Side-chain swaps in a nanobody designed against an ArsR family transcriptional regulator

The target is an ArsR family transcriptional regulator, or one domain of it: MKLLDVAAILKVLGDPTRLKIIKILSDNKERCACELLATFDITQPTLSHHMKILNNFKLVKTKKAGVWNYYTLNRKTMEELKNYMDDLFNTGA

The starting nanobody, numbered sequentially along its chain, is: QLQLVESGGGLVQAGGSMRLSCAASRNIVSYMVGWHRQAPGKQRELVAKIVAIGIDYADSVKGRFTISRDNTKNTVYLQMNSLKVEDTAVYYCAAEEVDTPETYWGQGTQVTVSS

A model of the two together, with the target as the first chain:
Amino acid sequence: MKLLDVAAILKVLGDPTRLKIIKILSDNKERCACELLATFDITQPTLSHHMKILNNFKLVKTKKAGVWNYYTLNRKTMEELKNYMDDLFNTGA
Amino acid sequence: QLQLVESGGGLVQAGGSMRLSCAASRNIVSYMVGWHRQAPGKQRELVAKIVAIGIDYADSVKGRFTISRDNTKNTVYLQMNSLKVEDTAVYYCAAEEVDTPETYWGQGTQVTVSS
Repeated sequence: MKLLDVAAILKVLGDPTRLKIIKILSDNKERCACELLATFDITQPTLSHHMKILNNFKLVKTKKAGVWNYYTLNRKTMEELKNYMDDLFNTGA
Repeated sequence: QLQLVESGGGLVQAGGSMRLSCAASRNIVSYMVGWHRQAPGKQRELVAKIVAIGIDYADSVKGRFTISRDNTKNTVYLQMNSLKVEDTAVYYCAAEEVDTPETYWGQGTQVTVSS
């Protein structure tokens, strides 16, 4: 994971709604779109927009089952991001 | 105001290889950049996309095509291997910025695969 990739990911996570979605998914439980809609006062198209962005940046995984999408955190991406940030904070570079 | 310029198209024999380039007028790391193609009489279809570390391919090209990015040149590439006659199309580079509705398109480059 390169510096510019991390910068792009941090820009995506800088949105309060997307950051809260990541926090909700951080317990590694699969959540349906219905549960996320119930948590936020937002419309289905607005949620779909945020989840598309998170999926495209490989921050979440998406599974469709019937009429609903189901989401989990992408642990590989989050671990790579964590490792980059750990190095940054420890070395000052 | 983002400008995209494609290059690298042409004629190639089936089984051959070709690389397309999409040069951007500025940094595109936070953009979703995609290669689309449109064969005669067909709808334009997404072939491959890249944004930061995220890469996705259409099923019809997986294992044969590779999308990559050189951030020092603001350029996205599409390496096309094991080309088939059905890959013949005009290939378009497109970019979307996060949280905006605007899609920027290049002019397209013709790829012709002969048998």

However plausible they seem, all structures and binding effects described here are computed rather than measured.

The first mutant changes binder proline 101 to glutamate, a swap predicted to be neutral. Pro101, in CDR3, has no steady contact with the target, whereas Glu101 lies against target His49 and hydrogen bonds to it. Binder Glu97 meanwhile loses its salt bridge to target Lys11, which may cancel the gain. The starting design remains the parent, the best design so far and the basis for the next mutant.

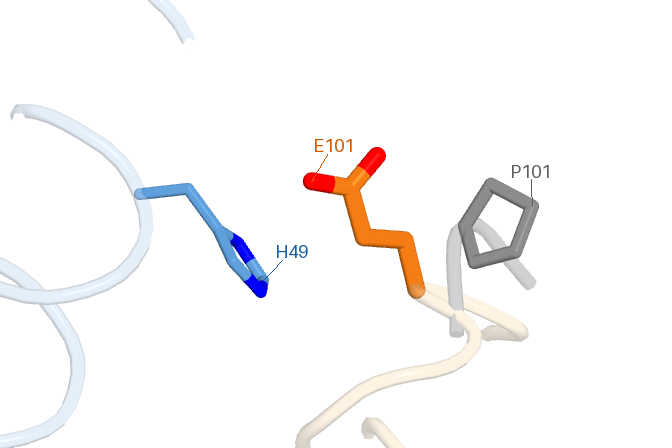
Proline 101 to glutamate is shown beside target His49, with the old side chain gray, the new one orange and the target blue. Only one of the repeated predictions is pictured each time, with dashes for its possible hydrogen bonds; a bond that most other predictions lack is treated as absent in the text.

Swapping isoleucine 55 to aspartate in CDR2 lowers computed binding. Binder Ile55 only grazes target Lys58, and the mutant cannot be placed reliably on the target, so the contacts do not explain the loss.

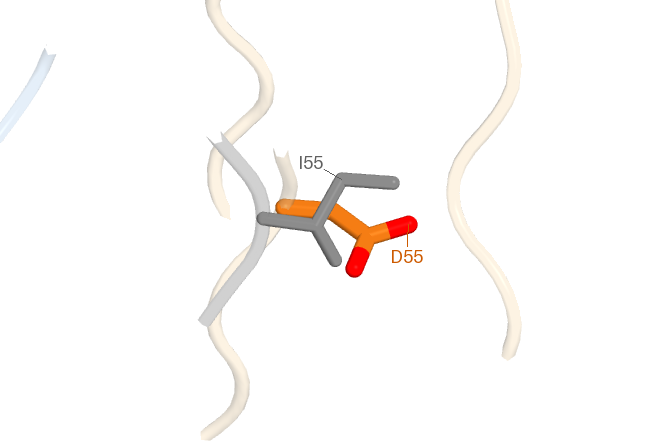
Isoleucine 55 to aspartate is shown, with no target residue near enough to draw.

Changing binder isoleucine 53 to glycine is predicted to be damaging. In the parent, this CDR2 side chain rests against target Met1, Asp5 and Thr77, while the mutant has no well-defined binding mode. Glycine removes the packing surface and loosens the backbone, and either effect could be responsible.

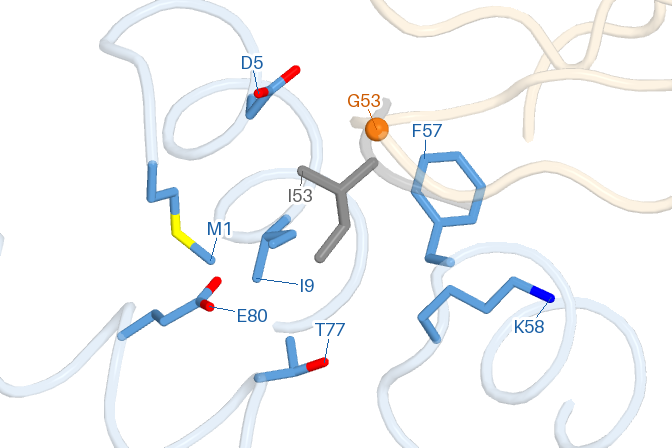
Binder isoleucine 53 to glycine is shown among target residues including Met1, Asp5, Ile9 and Thr77.

A mutant combining methionine 32 to serine with aspartate 56 to tryptophan ranks lower than the parent. Binder Met32, in CDR1, lightly brushes target Asn56, and binder Asp56, in CDR2, forms a salt bridge with target Lys58. The mutant complex is too uncertain to read. Tryptophan cannot keep the charge pair, but the effects of the swaps are not separated.

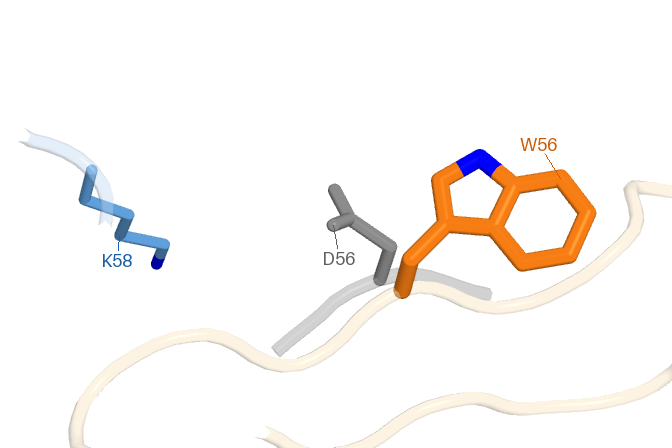
Aspartate 56 to tryptophan is shown beside target Lys58.

Binder isoleucine 53 to arginine, together with isoleucine 55 to aspartate, underperforms in silico. Charged groups replace both the side chain nestled against target Met1, Asp5 and Thr77 and the one near target Lys58, and no dependable complex emerges. Since the aspartate is unfavorable alone, the arginine's share is unknown.

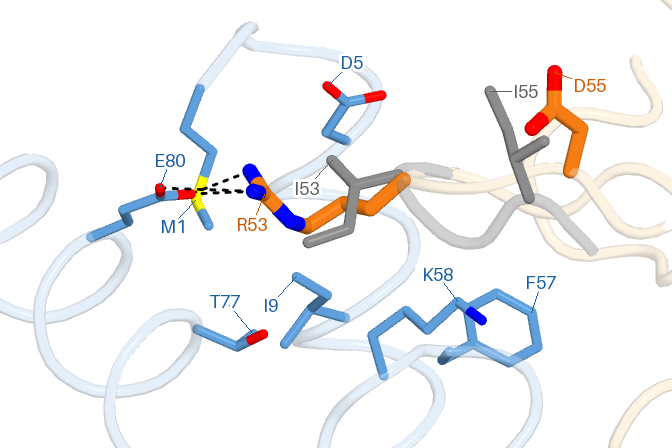
Binder isoleucine 53 to arginine and isoleucine 55 to aspartate appear with target residues including Met1, Asp5, Lys58 and Thr77.

With valine 51 to tryptophan in CDR2, computed binding goes down. Binder Val51 sits against Asn56 and Phe57 on a target helix. The much larger indole ring may not fit there, although the mutant's placement is too doubtful to show a clash.

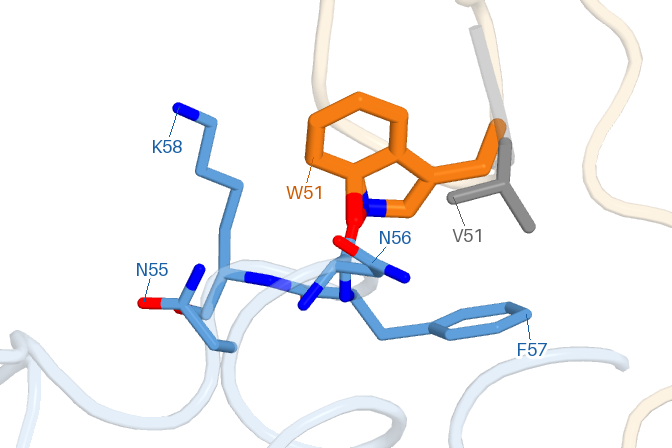
Valine 51 to tryptophan is shown with target Asn55, Asn56, Phe57 and Lys58.

Pairing binder isoleucine 53 to serine with aspartate 56 to threonine is predicted to be deleterious. Serine offers little surface to target Met1, Asp5 and Thr77, and threonine has no charge for target Lys58. Either loss could matter, and the mutant gives no trustworthy structure to inspect.

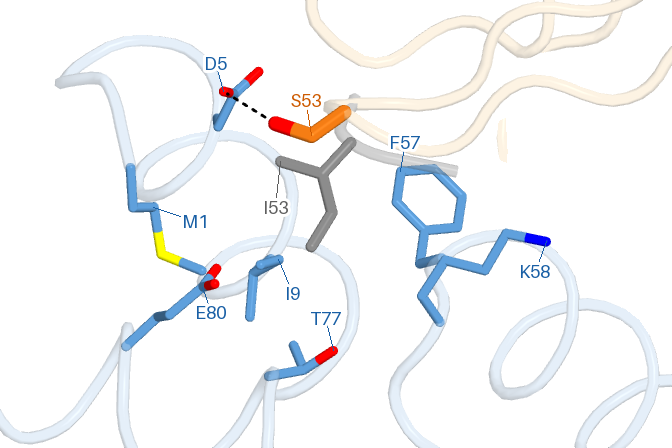
Binder isoleucine 53 to serine is shown near target Met1, Asp5, Thr77 and their neighbors.

The mutant carrying glycine 54 to tyrosine and glutamate 97 to aspartate ranks lower. Binder Gly54 makes only glancing contact with target Asn56 and Lys58, while binder Glu97 pairs with target Lys11. How the mutant would sit is unresolved. A ring might crowd the CDR2 turn, or the shorter acid might fall short of the lysine.

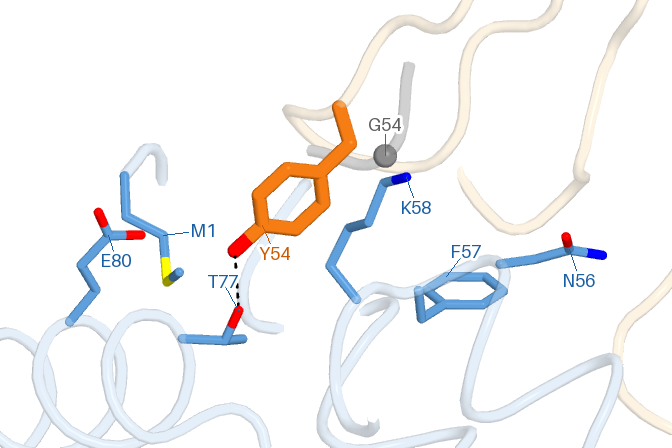
Glycine 54 to tyrosine appears with target residues including Asn56, Phe57 and Lys58.

Aspartate 99 to glutamate, combined with proline 101 to glutamate, is predicted to be advantageous. Binder Asp99, in CDR3, forms a salt bridge with target Arg18 and a hydrogen bond with target His49, but lies near the like charge of target Asp15. Glu99 keeps the salt bridge and sheds both the hydrogen bond and the close approach to that acid. Binder Glu101 and Glu96 now pair with target Lys52, and binder Ile53 gains contact with target Ile9, although the link from binder Glu97 to target Lys11 is lost.

Glu101 alone is neutral, so the gain appears to need Glu99, by itself or in combination. Reduced repulsion and better charge pairing are plausible causes. This mutant becomes the parent.

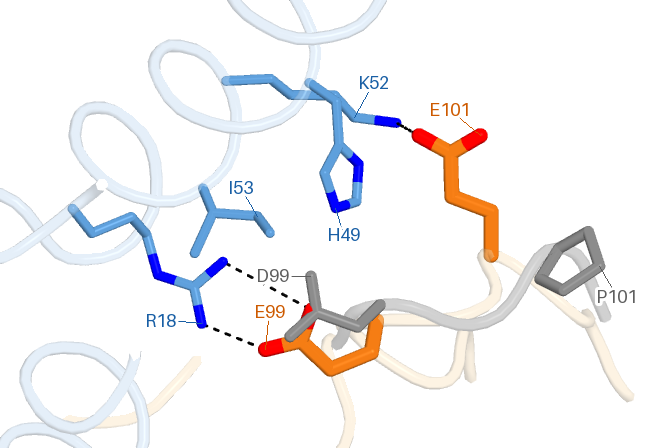
Aspartate 99 to glutamate and proline 101 to glutamate are shown with target Arg18, His49, Lys52 and Ile53.

Changing valine 51 to glutamine sends computed binding sharply down. The parent's valine fits against target Asn56 and Phe57, whereas the mutant finds no convincing position. Taken with the tryptophan result, this suggests a site suited to a compact, nonpolar side chain.

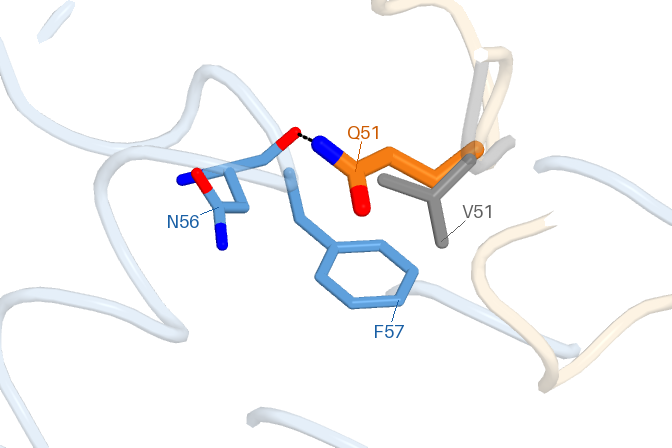
Valine 51 to glutamine is shown beside target Asn56 and Phe57.

Valine 29 to leucine, in CDR1, outperforms the parent in silico. Binder Val29 scarcely reaches target Leu4 in this parent, while Leu29 settles against it. The extra carbon probably improves hydrophobic contact with the target's first helix. Leu29 joins Glu99 and Glu101 in the new parent.

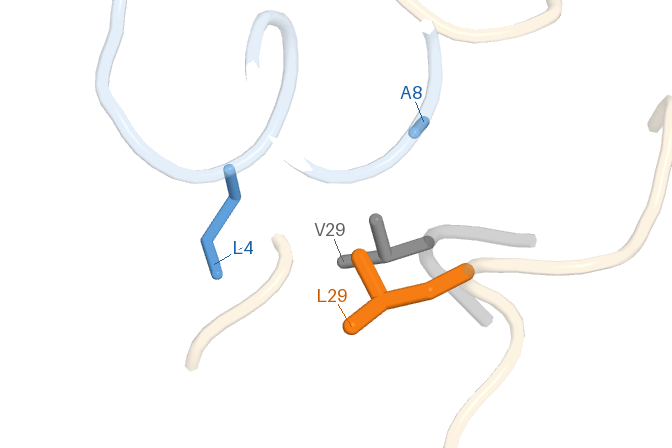
Valine 29 to leucine is shown with target Leu4 and Ala8.

Isoleucine 55 to aspartate plus glutamate 96 to aspartate is predicted to be severely damaging. In the parent, binder Ile55 skims target Lys58 and binder Glu96 forms a salt bridge with target Lys52. The mutant yields no reliable arrangement. Asp55 is unfavorable in the starting design, but this pair alone cannot apportion the loss.

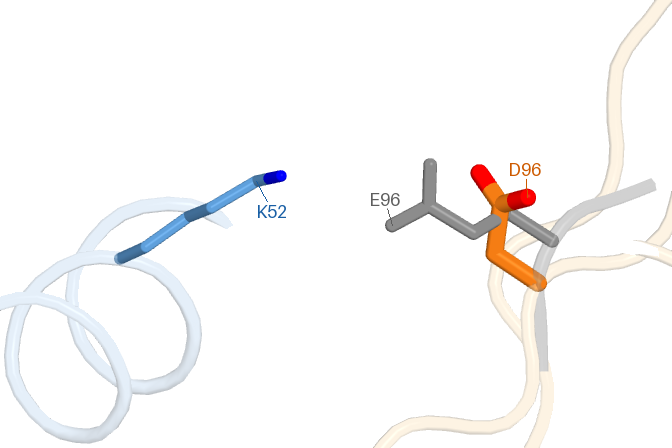
Glutamate 96 to aspartate, one swap of the pair, is shown beside target Lys52.

On its own, glutamate 96 to aspartate ranks lower than the parent. The CDR3 salt bridge to target Lys52 disappears and Asp96 finds no steady partner, although binder Glu101 gains contact with target His49. The charge is unchanged, so reach seems to be what matters. The drop is smaller than for the preceding pair, implying that Asp55 adds to the harm there.

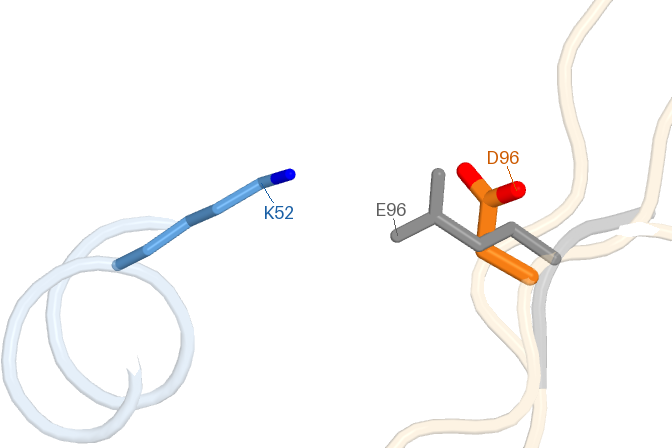
The single swap of glutamate 96 to aspartate is shown with target Lys52.

Swapping binder aspartate 56 to asparagine reduces computed binding. The salt bridge with target Lys58 fades to a marginal contact. Because the amide is nearly the same size as the acid, the result points to the negative charge as the useful feature.

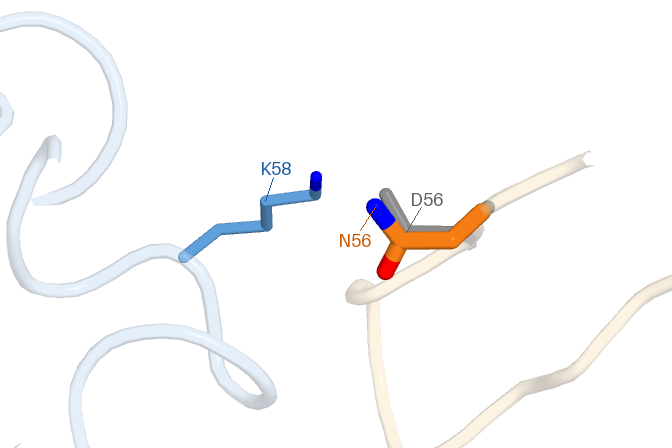
Binder aspartate 56 to asparagine is shown beside target Lys58.

Isoleucine 55 to glutamine is predicted to be strongly deleterious. Both side chains hardly touch target Lys58, but in the mutant, binder Ile53 loses its packing against target Ile9 and Thr77. Position 55 may therefore act indirectly, by supporting the shape of CDR2.

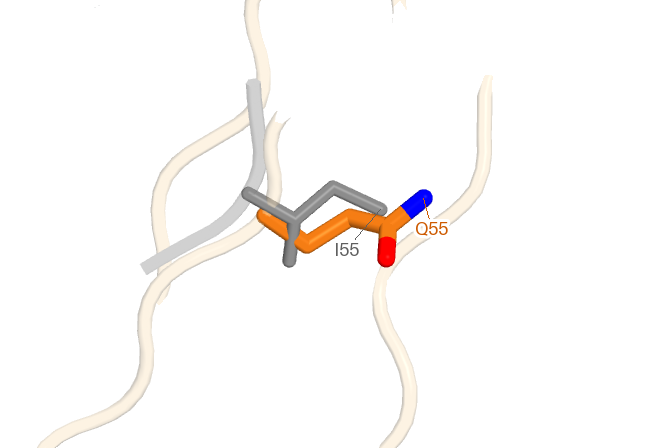
Isoleucine 55 to glutamine is shown, with no target residue within drawing range.

The mutant with isoleucine 55 to tyrosine ranks far lower. The isoleucine's faint contact with target Lys58 does not account for this, and the mutant's own contacts cannot be assigned with confidence. An acid, an amide and an aromatic ring all fare worse here, consistent with a structural role for the branched aliphatic side chain.

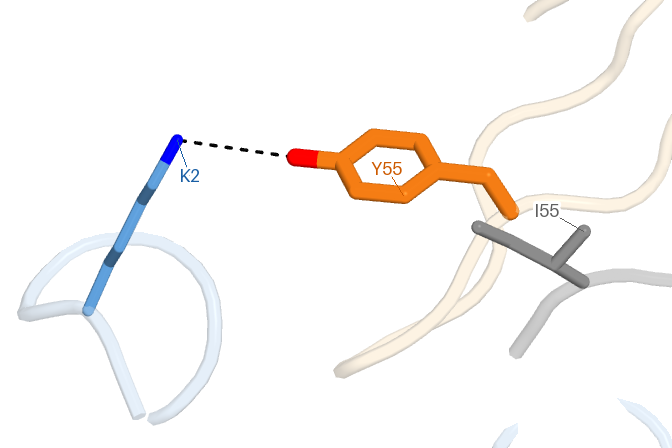
Isoleucine 55 to tyrosine is shown with target Lys2.

Methionine 32 to valine, in CDR1, is predicted to be beneficial. Binder Met32 presses against target Asn56 in this parent, whereas Val32 only grazes it, so the contacts do not explain the gain. A shorter, less flexible side chain might help the neighboring loops settle, but that is conjecture. The swap is carried forward.

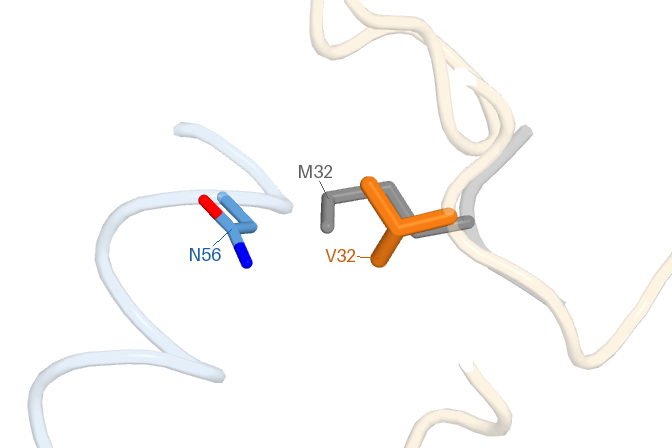
Methionine 32 to valine is shown beside target Asn56.

The best design overall carries Leu29, Val32, Glu99 and Glu101. It ranks far higher than the starting design, and its interface is predicted with confidence.

Its sequence is: QLQLVESGGGLVQAGGSMRLSCAASRNILSYVVGWHRQAPGKQRELVAKIVAIGIDYADSVKGRFTISRDNTKNTVYLQMNSLKVEDTAVYYCAAEEVETEETYWGQGTQVTVSS

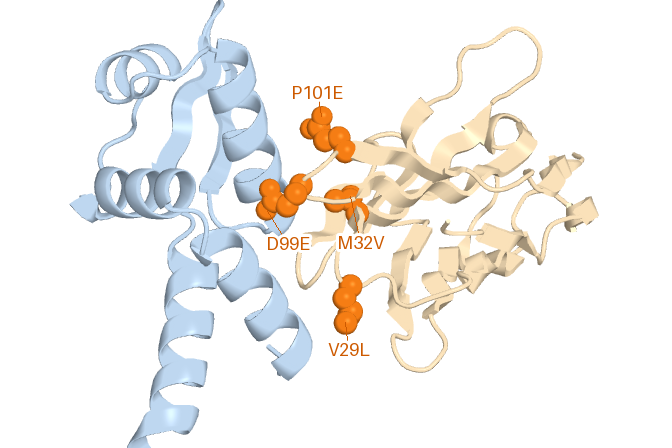
The whole final complex is shown with the target pale blue, the binder pale orange and the side chains that differ from the start as orange spheres.

Against this target, the predictions favor well-fitted aliphatic side chains flanked by complementary charges. Binder Leu29 covers target Leu4, binder Val51 fits against target Asn56 and Phe57, and binder Ile53 spans target Met1, Asp5, Ile9 and Thr77. Isoleucine is preferred at binder position 55, although its hydrogen bond to target Lys58 in the final model comes from the backbone, and valine is preferred to methionine at position 32. The target's basic residues call for acids with enough reach: binder Asp56 for Lys58, binder Glu96 and Glu101 for Lys52, and binder Glu99 for Arg18.

Other modelled contacts are untested by any swap. Binder Lys49 hydrogen bonds to target Asn56, binder Arg69 pairs with target Asp5, and binder Asn71 lies against target Leu4. Binder Ala52 meets target Asp5 and Phe57, and binder Val98 meets target Ile53 and Phe57.

In the binder, the predictions argue against a bulky or polar residue at position 51, removal of the side chain at 53, charged, polar or aromatic replacements at 55, loss of the charge at 56 and a shorter acid at 96. They also caution that a residue making little contact with the target is not necessarily free to change.